The target was a putative TetR family transcriptional regulator from Erythrobacteraceae.

Target sequence: MTKTEALPRRESNKAKNRAAILEAALAKFGEKSVNTTTMDEIAEQAKISRATLFNYFPSKADIVGAIIEQMDDGFIAQMDRFAGFDLPVGPRVEEFFRAHARDLETRWCRFRPMVGITVQGWDEEVGAKRIQRLNAAFMRLVHDAPEGERLALAEVLTGTYVGIVHNWRYESGYALEDRLAAAARLVTKSL

Starting minibinder sequence: VTLKELAESDDPEHIEFMKELAEENGFIVDEDGYVYQKNGEELTEPDLKWLNFSAMMYRLFLASQ

Nothing here was measured: all structures and binding effects are computational predictions.

The first step evaluated Phe27Gly, Phe53Tyr and Tyr58Trp together, and the predicted effect on binding was strongly unfavorable. In the starting binder, Phe27 lay against the target's Arg81, Phe53 covered its Gln70, Asp73 and Gly74, and Tyr58 grazed its Trp108. The variant could not be placed reliably on the target. Removing one ring and enlarging the others may have spoiled the fit, but no single mutation could be blamed.

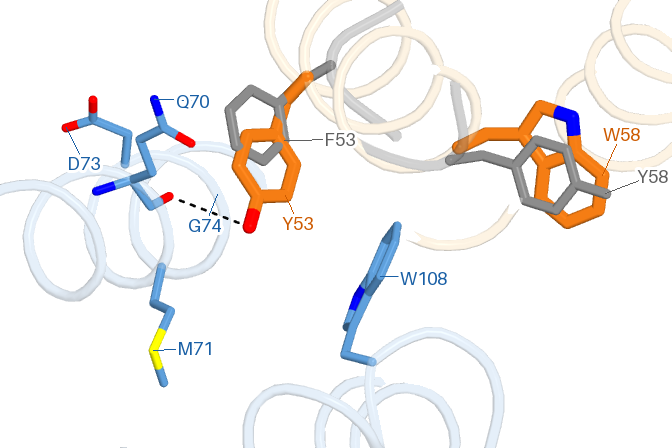
Phe53Tyr and Tyr58Trp near the target's Gln70, Asp73, Gly74 and Trp108, with old side chains gray, new ones orange and target residues blue. Only one of the repeated predictions is pictured each time, with dashes for its possible hydrogen bonds; only those that persist from model to model count as bonds in the text.

Next came Asp47Met, which was predicted to worsen binding greatly. Asp47, in the binder's third helix, had formed a salt bridge with the target's Arg81. Methionine has no charge to offer an arginine, and the variant found no dependable binding position, suggesting that this pairing anchored the interface.

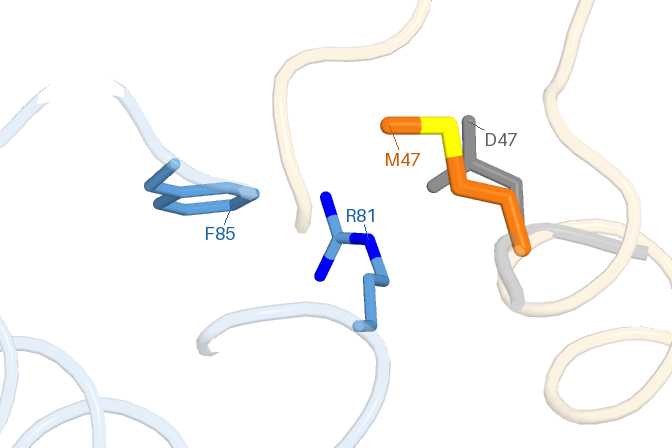
Asp47Met, overlaid on the earlier pose, with the target's Arg81 and Phe85.

Next to the current lead, still the starting design, the Trp50Phe variant was expected to bind worse. Trp50 had spread across the target's Ala77, Gln78 and Arg81. The smaller phenylalanine kept Gln78 and Arg81 but no longer reached Ala77, which probably cost useful packing in this setting.

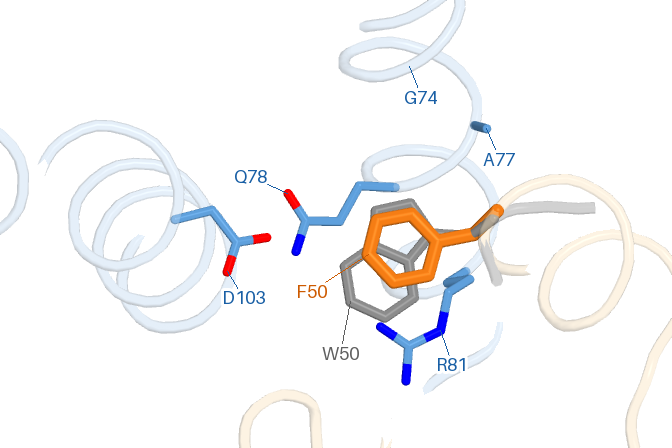
Trp50Phe beside the target's Ala77, Gln78 and Arg81.

Glu20Asp, in the binder's second helix, was predicted to roughly preserve affinity. Both acids made only glancing contact with the target's Arg107. Elsewhere, the binder's Ser64 gained a hydrogen bond to the target's Glu23, while its Phe17 left the target's Trp108. With no net advantage, the mutation was not kept.

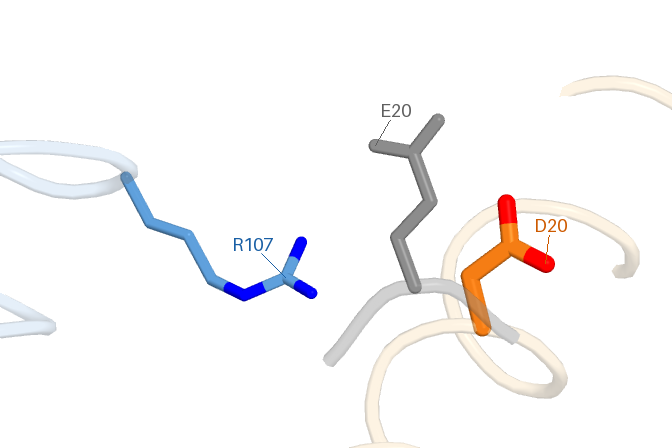
Glu20Asp near the target's Arg107.

Glu20Trp, at the same position, lowered predicted affinity sharply. Glutamate had only brushed the target's Arg107, yet with tryptophan no reliable complex emerged. So faint a contact hardly explained the loss, though a bulky neutral ring may have suited the arginine's surroundings less well than either acid.

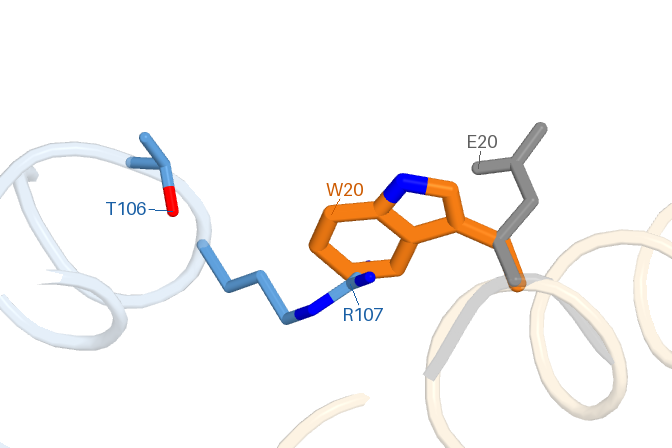
Trp from the Glu20Trp variant, overlaid on the earlier pose, with the target's Thr106 and Arg107.

Asn25His was evaluated next, and the computed verdict was favorable. Asn25, in the second helix, had made a hydrogen bond involving the backbone with the target's Arg81. Histidine retained it and added a hydrogen bond to the target's Asp103 as the binder shifted. An imidazole can donate a hydrogen bond to a carboxylate, and this link plausibly supplied the gain. The variant became the current lead.

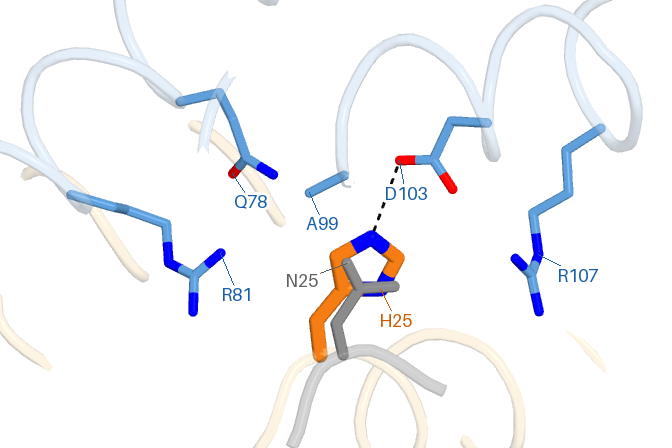
Asn25His with the target's Arg81 and Asp103.

The combination of Leu21Glu, Glu24Lys and Leu60Met tended to worsen modelled binding and was dropped. Leu21 had rested on the target's Arg107; glutamate kept that contact and added a salt bridge, but came close to the target's negatively charged Asp103. Lys24 replaced Glu24's salt bridge to Arg107 with a meeting of like charges. Position 60 moved from the target's Ala19 to its Leu22. Charge repulsion was a likely cause, although the mutations were not separated.

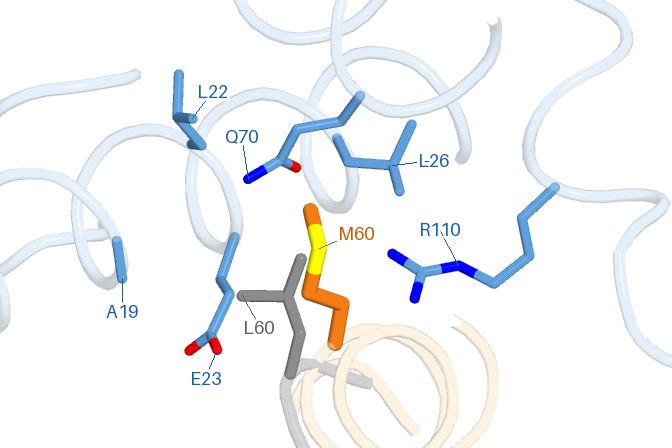
Leu60Met among the target's Ala19, Leu22, Glu23 and Leu26.

Against the current lead, the Leu21Phe variant was predicted to bind better. Where leucine had touched only the target's Arg107, phenylalanine also reached Asp103 and Trp108. A flat, uncharged ring probably filled this patch more completely. The binder's Glu20 also gained a salt bridge to Arg107, and its Phe53 and Met57 picked up the target's Asp73 and Gln70, respectively, though its Phe61 stopped packing against Arg110. Leu21Phe was carried forward alongside Asn25His.

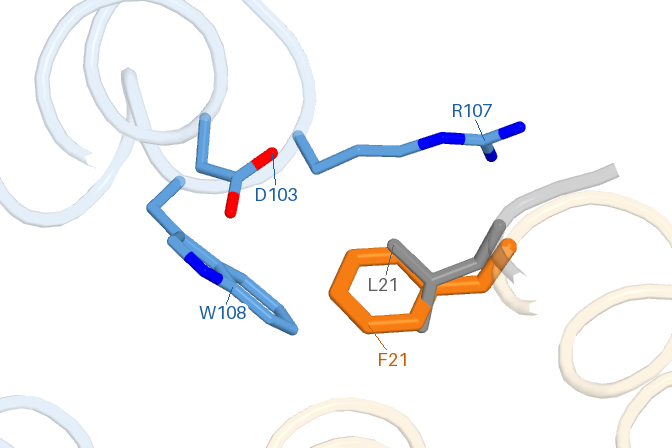
Leu21Phe against the target's Asp103, Arg107 and Trp108.

Leu60Ala was expected to leave affinity about where it was. Leucine had contacted the target's Ala19, whereas alanine settled against its Leu26 and Ala27 in a shifted pose. The binder's Phe53 and Met56 gained packing, but the Glu20 salt bridge and Ser54's contact with the target's Trp108 disappeared. Gains and losses apparently balanced, and the current lead stayed.

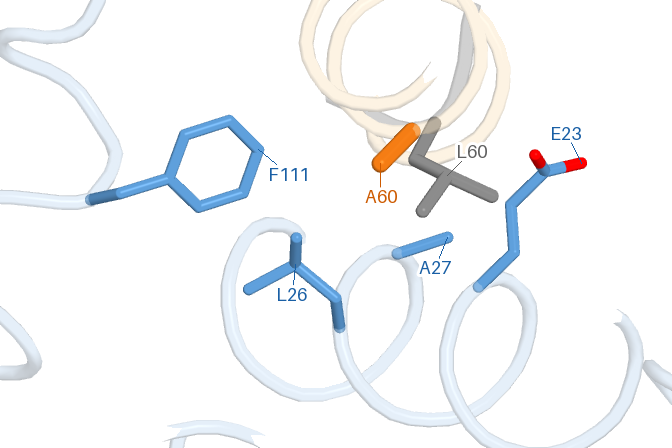
Leu60Ala near the target's Leu26 and Ala27, with the old binder overlaid on the new pose.

Glu20Tyr lowered the computed affinity. By now Glu20 formed a salt bridge with the target's Arg107; tyrosine scarcely met that residue, and the binder adopted a different pose. Together with the aspartate and tryptophan results, this suggested that position 20 preferred an acid to an aromatic ring.

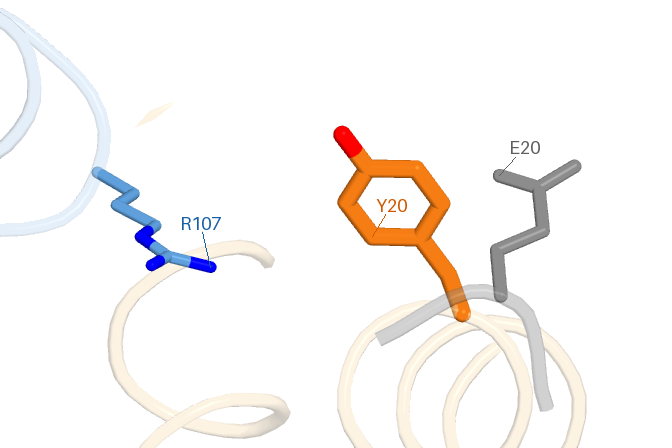
Glu20Tyr beside the target's Arg107, with the old binder overlaid on the new pose.

Lys49Ile, Trp50Phe and Ser54Asn were assessed together, and the prediction was strongly unfavorable. Ile49 leaned on the target's Ala77, which lysine had only skimmed, while Phe50 gave that residue up. Asn54 made only marginal contact with the target's Asp103 and Trp108, where serine had sat against Trp108. The pose shifted, and the binder's Phe21, Met57 and Phe61 lost the target's Trp108, Met71 and Leu22, respectively. This widespread loss of hydrophobic packing may have mattered more than any one side chain.

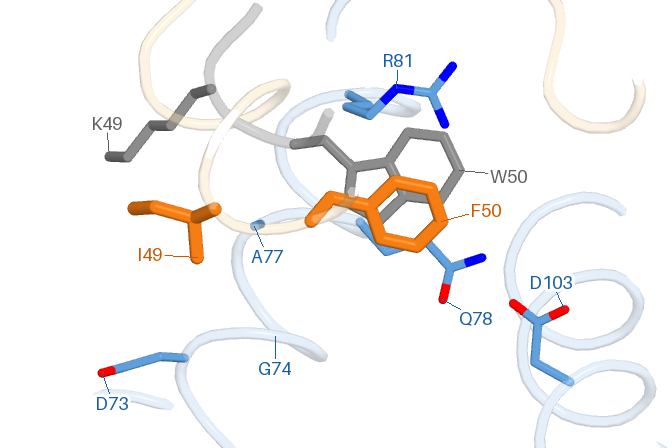
Trp50Phe and Lys49Ile near the target's Ala77, Gln78 and Arg81.

Then came Phe21Trp, which worsened predicted binding considerably. Tryptophan touched the same target residues as phenylalanine: Asp103, Arg107 and Trp108. However, the binder moved, pulling its Phe17 and Ser54 off Trp108 and its Met57 off the target's Gln70. The site seemed to reward a ring larger than leucine, but to accept an indole only at the expense of other contacts.

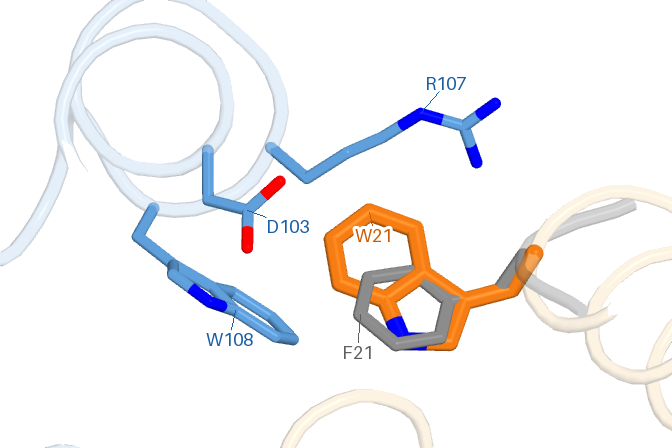
Phe21Trp with the target's Asp103, Arg107 and Trp108.

Compared with the current lead, the Phe53Leu variant was modelled as binding far worse. Phe53 had lain over the target's Asp73 and Gly74, and with leucine no trustworthy arrangement was found. Glycine leaves a flat patch on a helix, which a phenyl ring may cover better than a branched side chain. The earlier variant containing Tyr53 had also fared badly, though it carried other mutations.

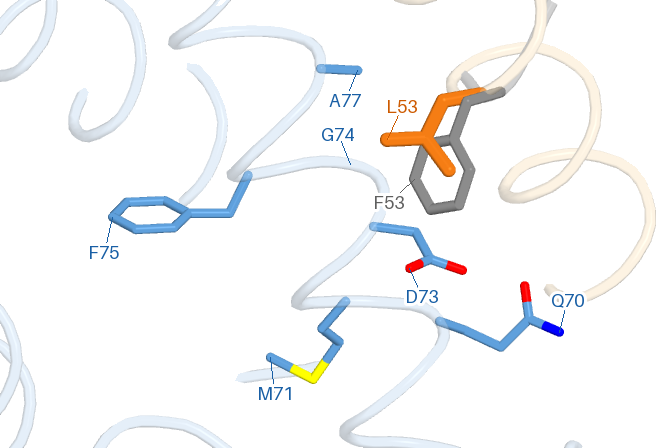
Phe53Leu, overlaid on the earlier pose, near the target's Gln70, Asp73 and Gly74.

Glu24Asp, Trp50Phe and Ser54Asn together were predicted to reduce affinity greatly. Asp24 preserved the salt bridge to the target's Arg107, Phe50 again lost the target's Ala77, and Asn54 added a hydrogen bond to Trp108 while keeping the packing there. Yet the pose shifted, and the binder's Phe17, Glu20 and Phe21 lost their respective contacts with Trp108, Arg107 and Asp103. The new hydrogen bond apparently could not compensate for a loosened second helix.

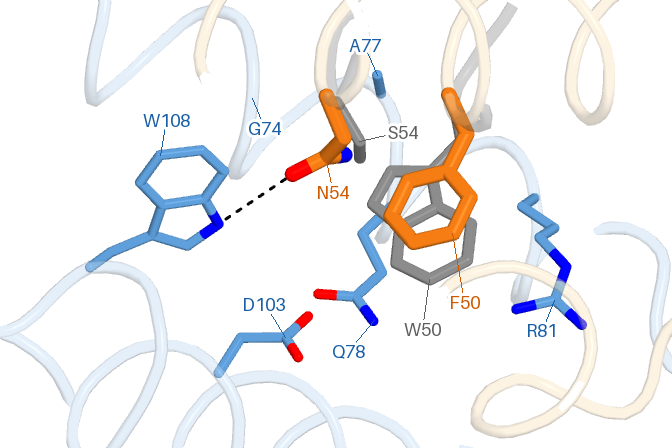
Trp50Phe and Ser54Asn with the target's Ala77, Gln78, Arg81 and Trp108.

His25Gln brought a steep fall in expected affinity. Histidine's hydrogen bond to the target's Asp103 vanished, and glutamine only brushed Asp103 and Arg81. As the binder shifted, its Glu20 lost the salt bridge and its Phe21 left Asp103 and Trp108, although its Trp50 reached the target's Gly74. Neither asparagine nor glutamine had bonded to Asp103, so histidine's geometry seemed to matter more than polarity alone.

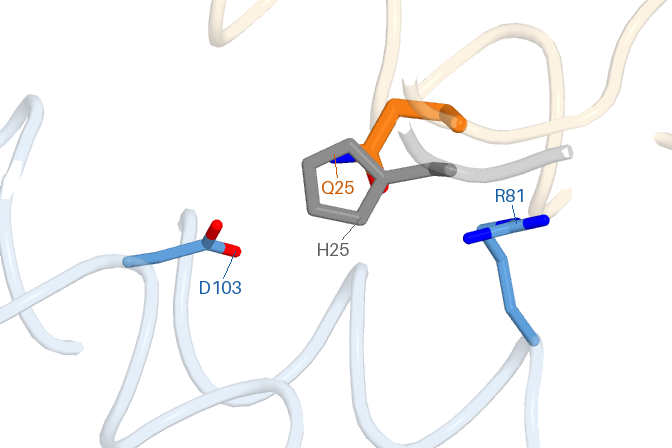
His25Gln near the target's Arg81 and Asp103.

Trp50Phe, Leu60Ala and Phe61Leu were evaluated jointly, and the predicted effect was favorable. Phe50 kept the target's Gln78 and Arg81 but not Ala77, and Ala60 lay against Leu26 in place of Ala19. Phe61 had contacted the target's Leu22, Glu23, Leu26 and Phe111, with a backbone hydrogen bond to Arg110; leucine simply nestled against Arg110 and Phe111.

In the shifted pose, the binder's Phe53, Tyr58 and Arg59 gained the target's Met71, Trp108 and Glu23, respectively, while Phe21 left Arg107, Phe53 left Asp73 and Ser54 left Trp108. Smaller side chains may have let the third helix seat differently. Alone, Trp50Phe had been unfavorable and Leu60Ala neutral, but Phe61Leu was never isolated, so the credit belonged to the combination. All three entered the current lead.

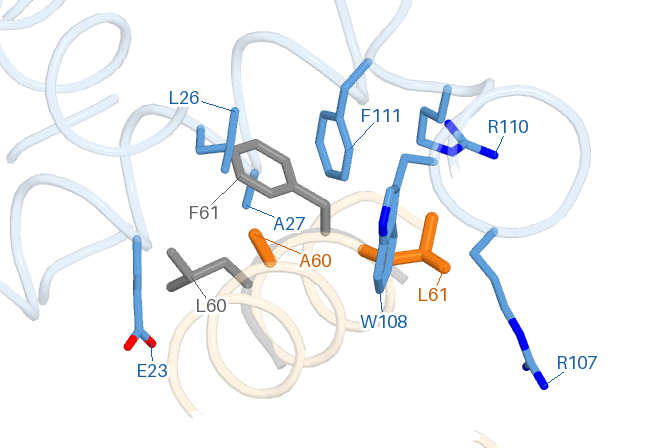
Phe61Leu and Leu60Ala near the target's Leu26, Arg110 and Phe111, with the old binder overlaid on the new pose.

Ala60Asn, tried next, worsened computed binding greatly. Asparagine kept alanine's contact with the target's Leu26, reached Glu23 and added a backbone hydrogen bond to Arg110. The binder shifted, however: despite new packing by its Phe21, Phe50 and Phe53, its Phe17 lost the target's Trp108, Phe21 lost Asp103 and Met57 lost Met71. Since leucine and alanine had performed similarly here, a polar amide beside Leu26 may have been the problem more than size alone.

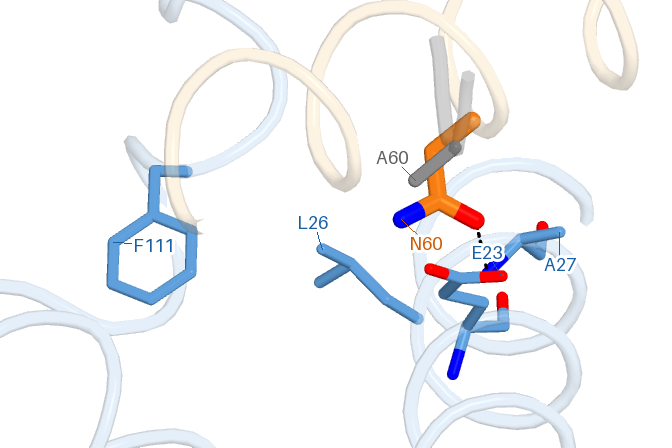
Ala60Asn among the target's Glu23, Leu26, Ala27 and Phe111.

Next to the current lead, the variant with Phe17Tyr, Glu24Asp and Pro46Phe was predicted to bind far worse. Tyr17 kept the target's Arg107 but lost Trp108, Asp24 retained the Arg107 salt bridge, and Phe46 kept the target's Asp80 but lost Arg81. The binder's Met57, Tyr58 and Ser64 also lost contacts, though its Phe21 and Phe53 gained some. Weaker packing around Trp108 and Arg81 may have contributed, but the individual effects remained unresolved.

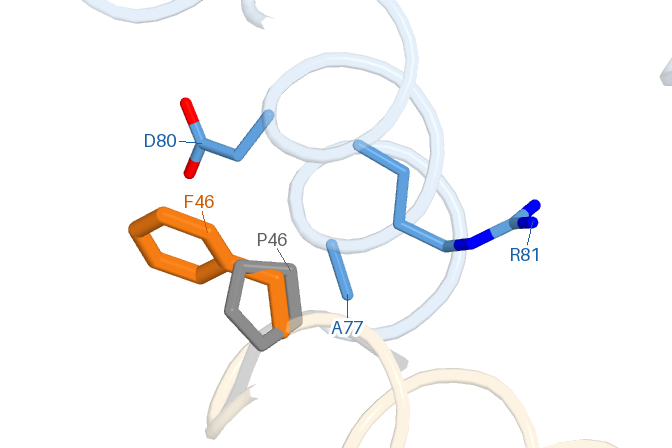
Pro46Phe near the target's Ala77, Asp80 and Arg81.

The best design overall therefore carried Leu21Phe, Asn25His, Trp50Phe, Leu60Ala and Phe61Leu. It was predicted to bind far better than the starting design, with a confidently modelled interface.

Final sequence: VTLKELAESDDPEHIEFMKEFAEEHGFIVDEDGYVYQKNGEELTEPDLKFLNFSAMMYRALLASQ

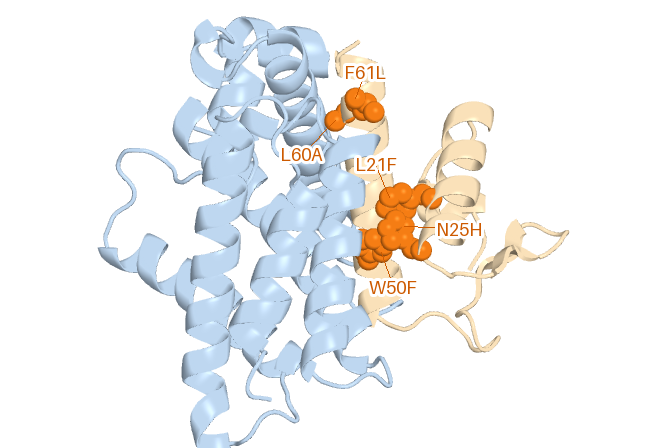
The final complex, with the target pale blue, the binder pale orange and side chains that differ from the start shown as orange spheres.

For this target, the predictions favored acids facing its arginines: the binder's Asp47 at Arg81, its Glu24 at Arg107, and an acid at position 20. They favored histidine at position 25 to hydrogen bond with the target's Asp103. The binder's Phe17, Phe21, Met57 and Tyr58 packed around the target's Trp108, its Phe53 covered Gln70, Met71 and Gly74, and its Phe27, Pro46 and Phe50 lay against Arg81. Near the target's Leu26, Arg110 and Phe111, the compact nonpolar Ala60 and Leu61 were favored as a set with Phe50, with the binder's Arg59 forming a salt bridge to the target's Glu23.

The predictions disfavored removing the charge at binder position 47, aromatic rings at 20, tryptophan at 21, glutamine at 25, leucine at 53 and asparagine at 60. Placing like charges near the target's Asp103 and Arg107, or asparagine at binder position 54, also looked unfavorable, though only combined mutations tested them. A new contact was not enough when it came with the loss of established packing elsewhere.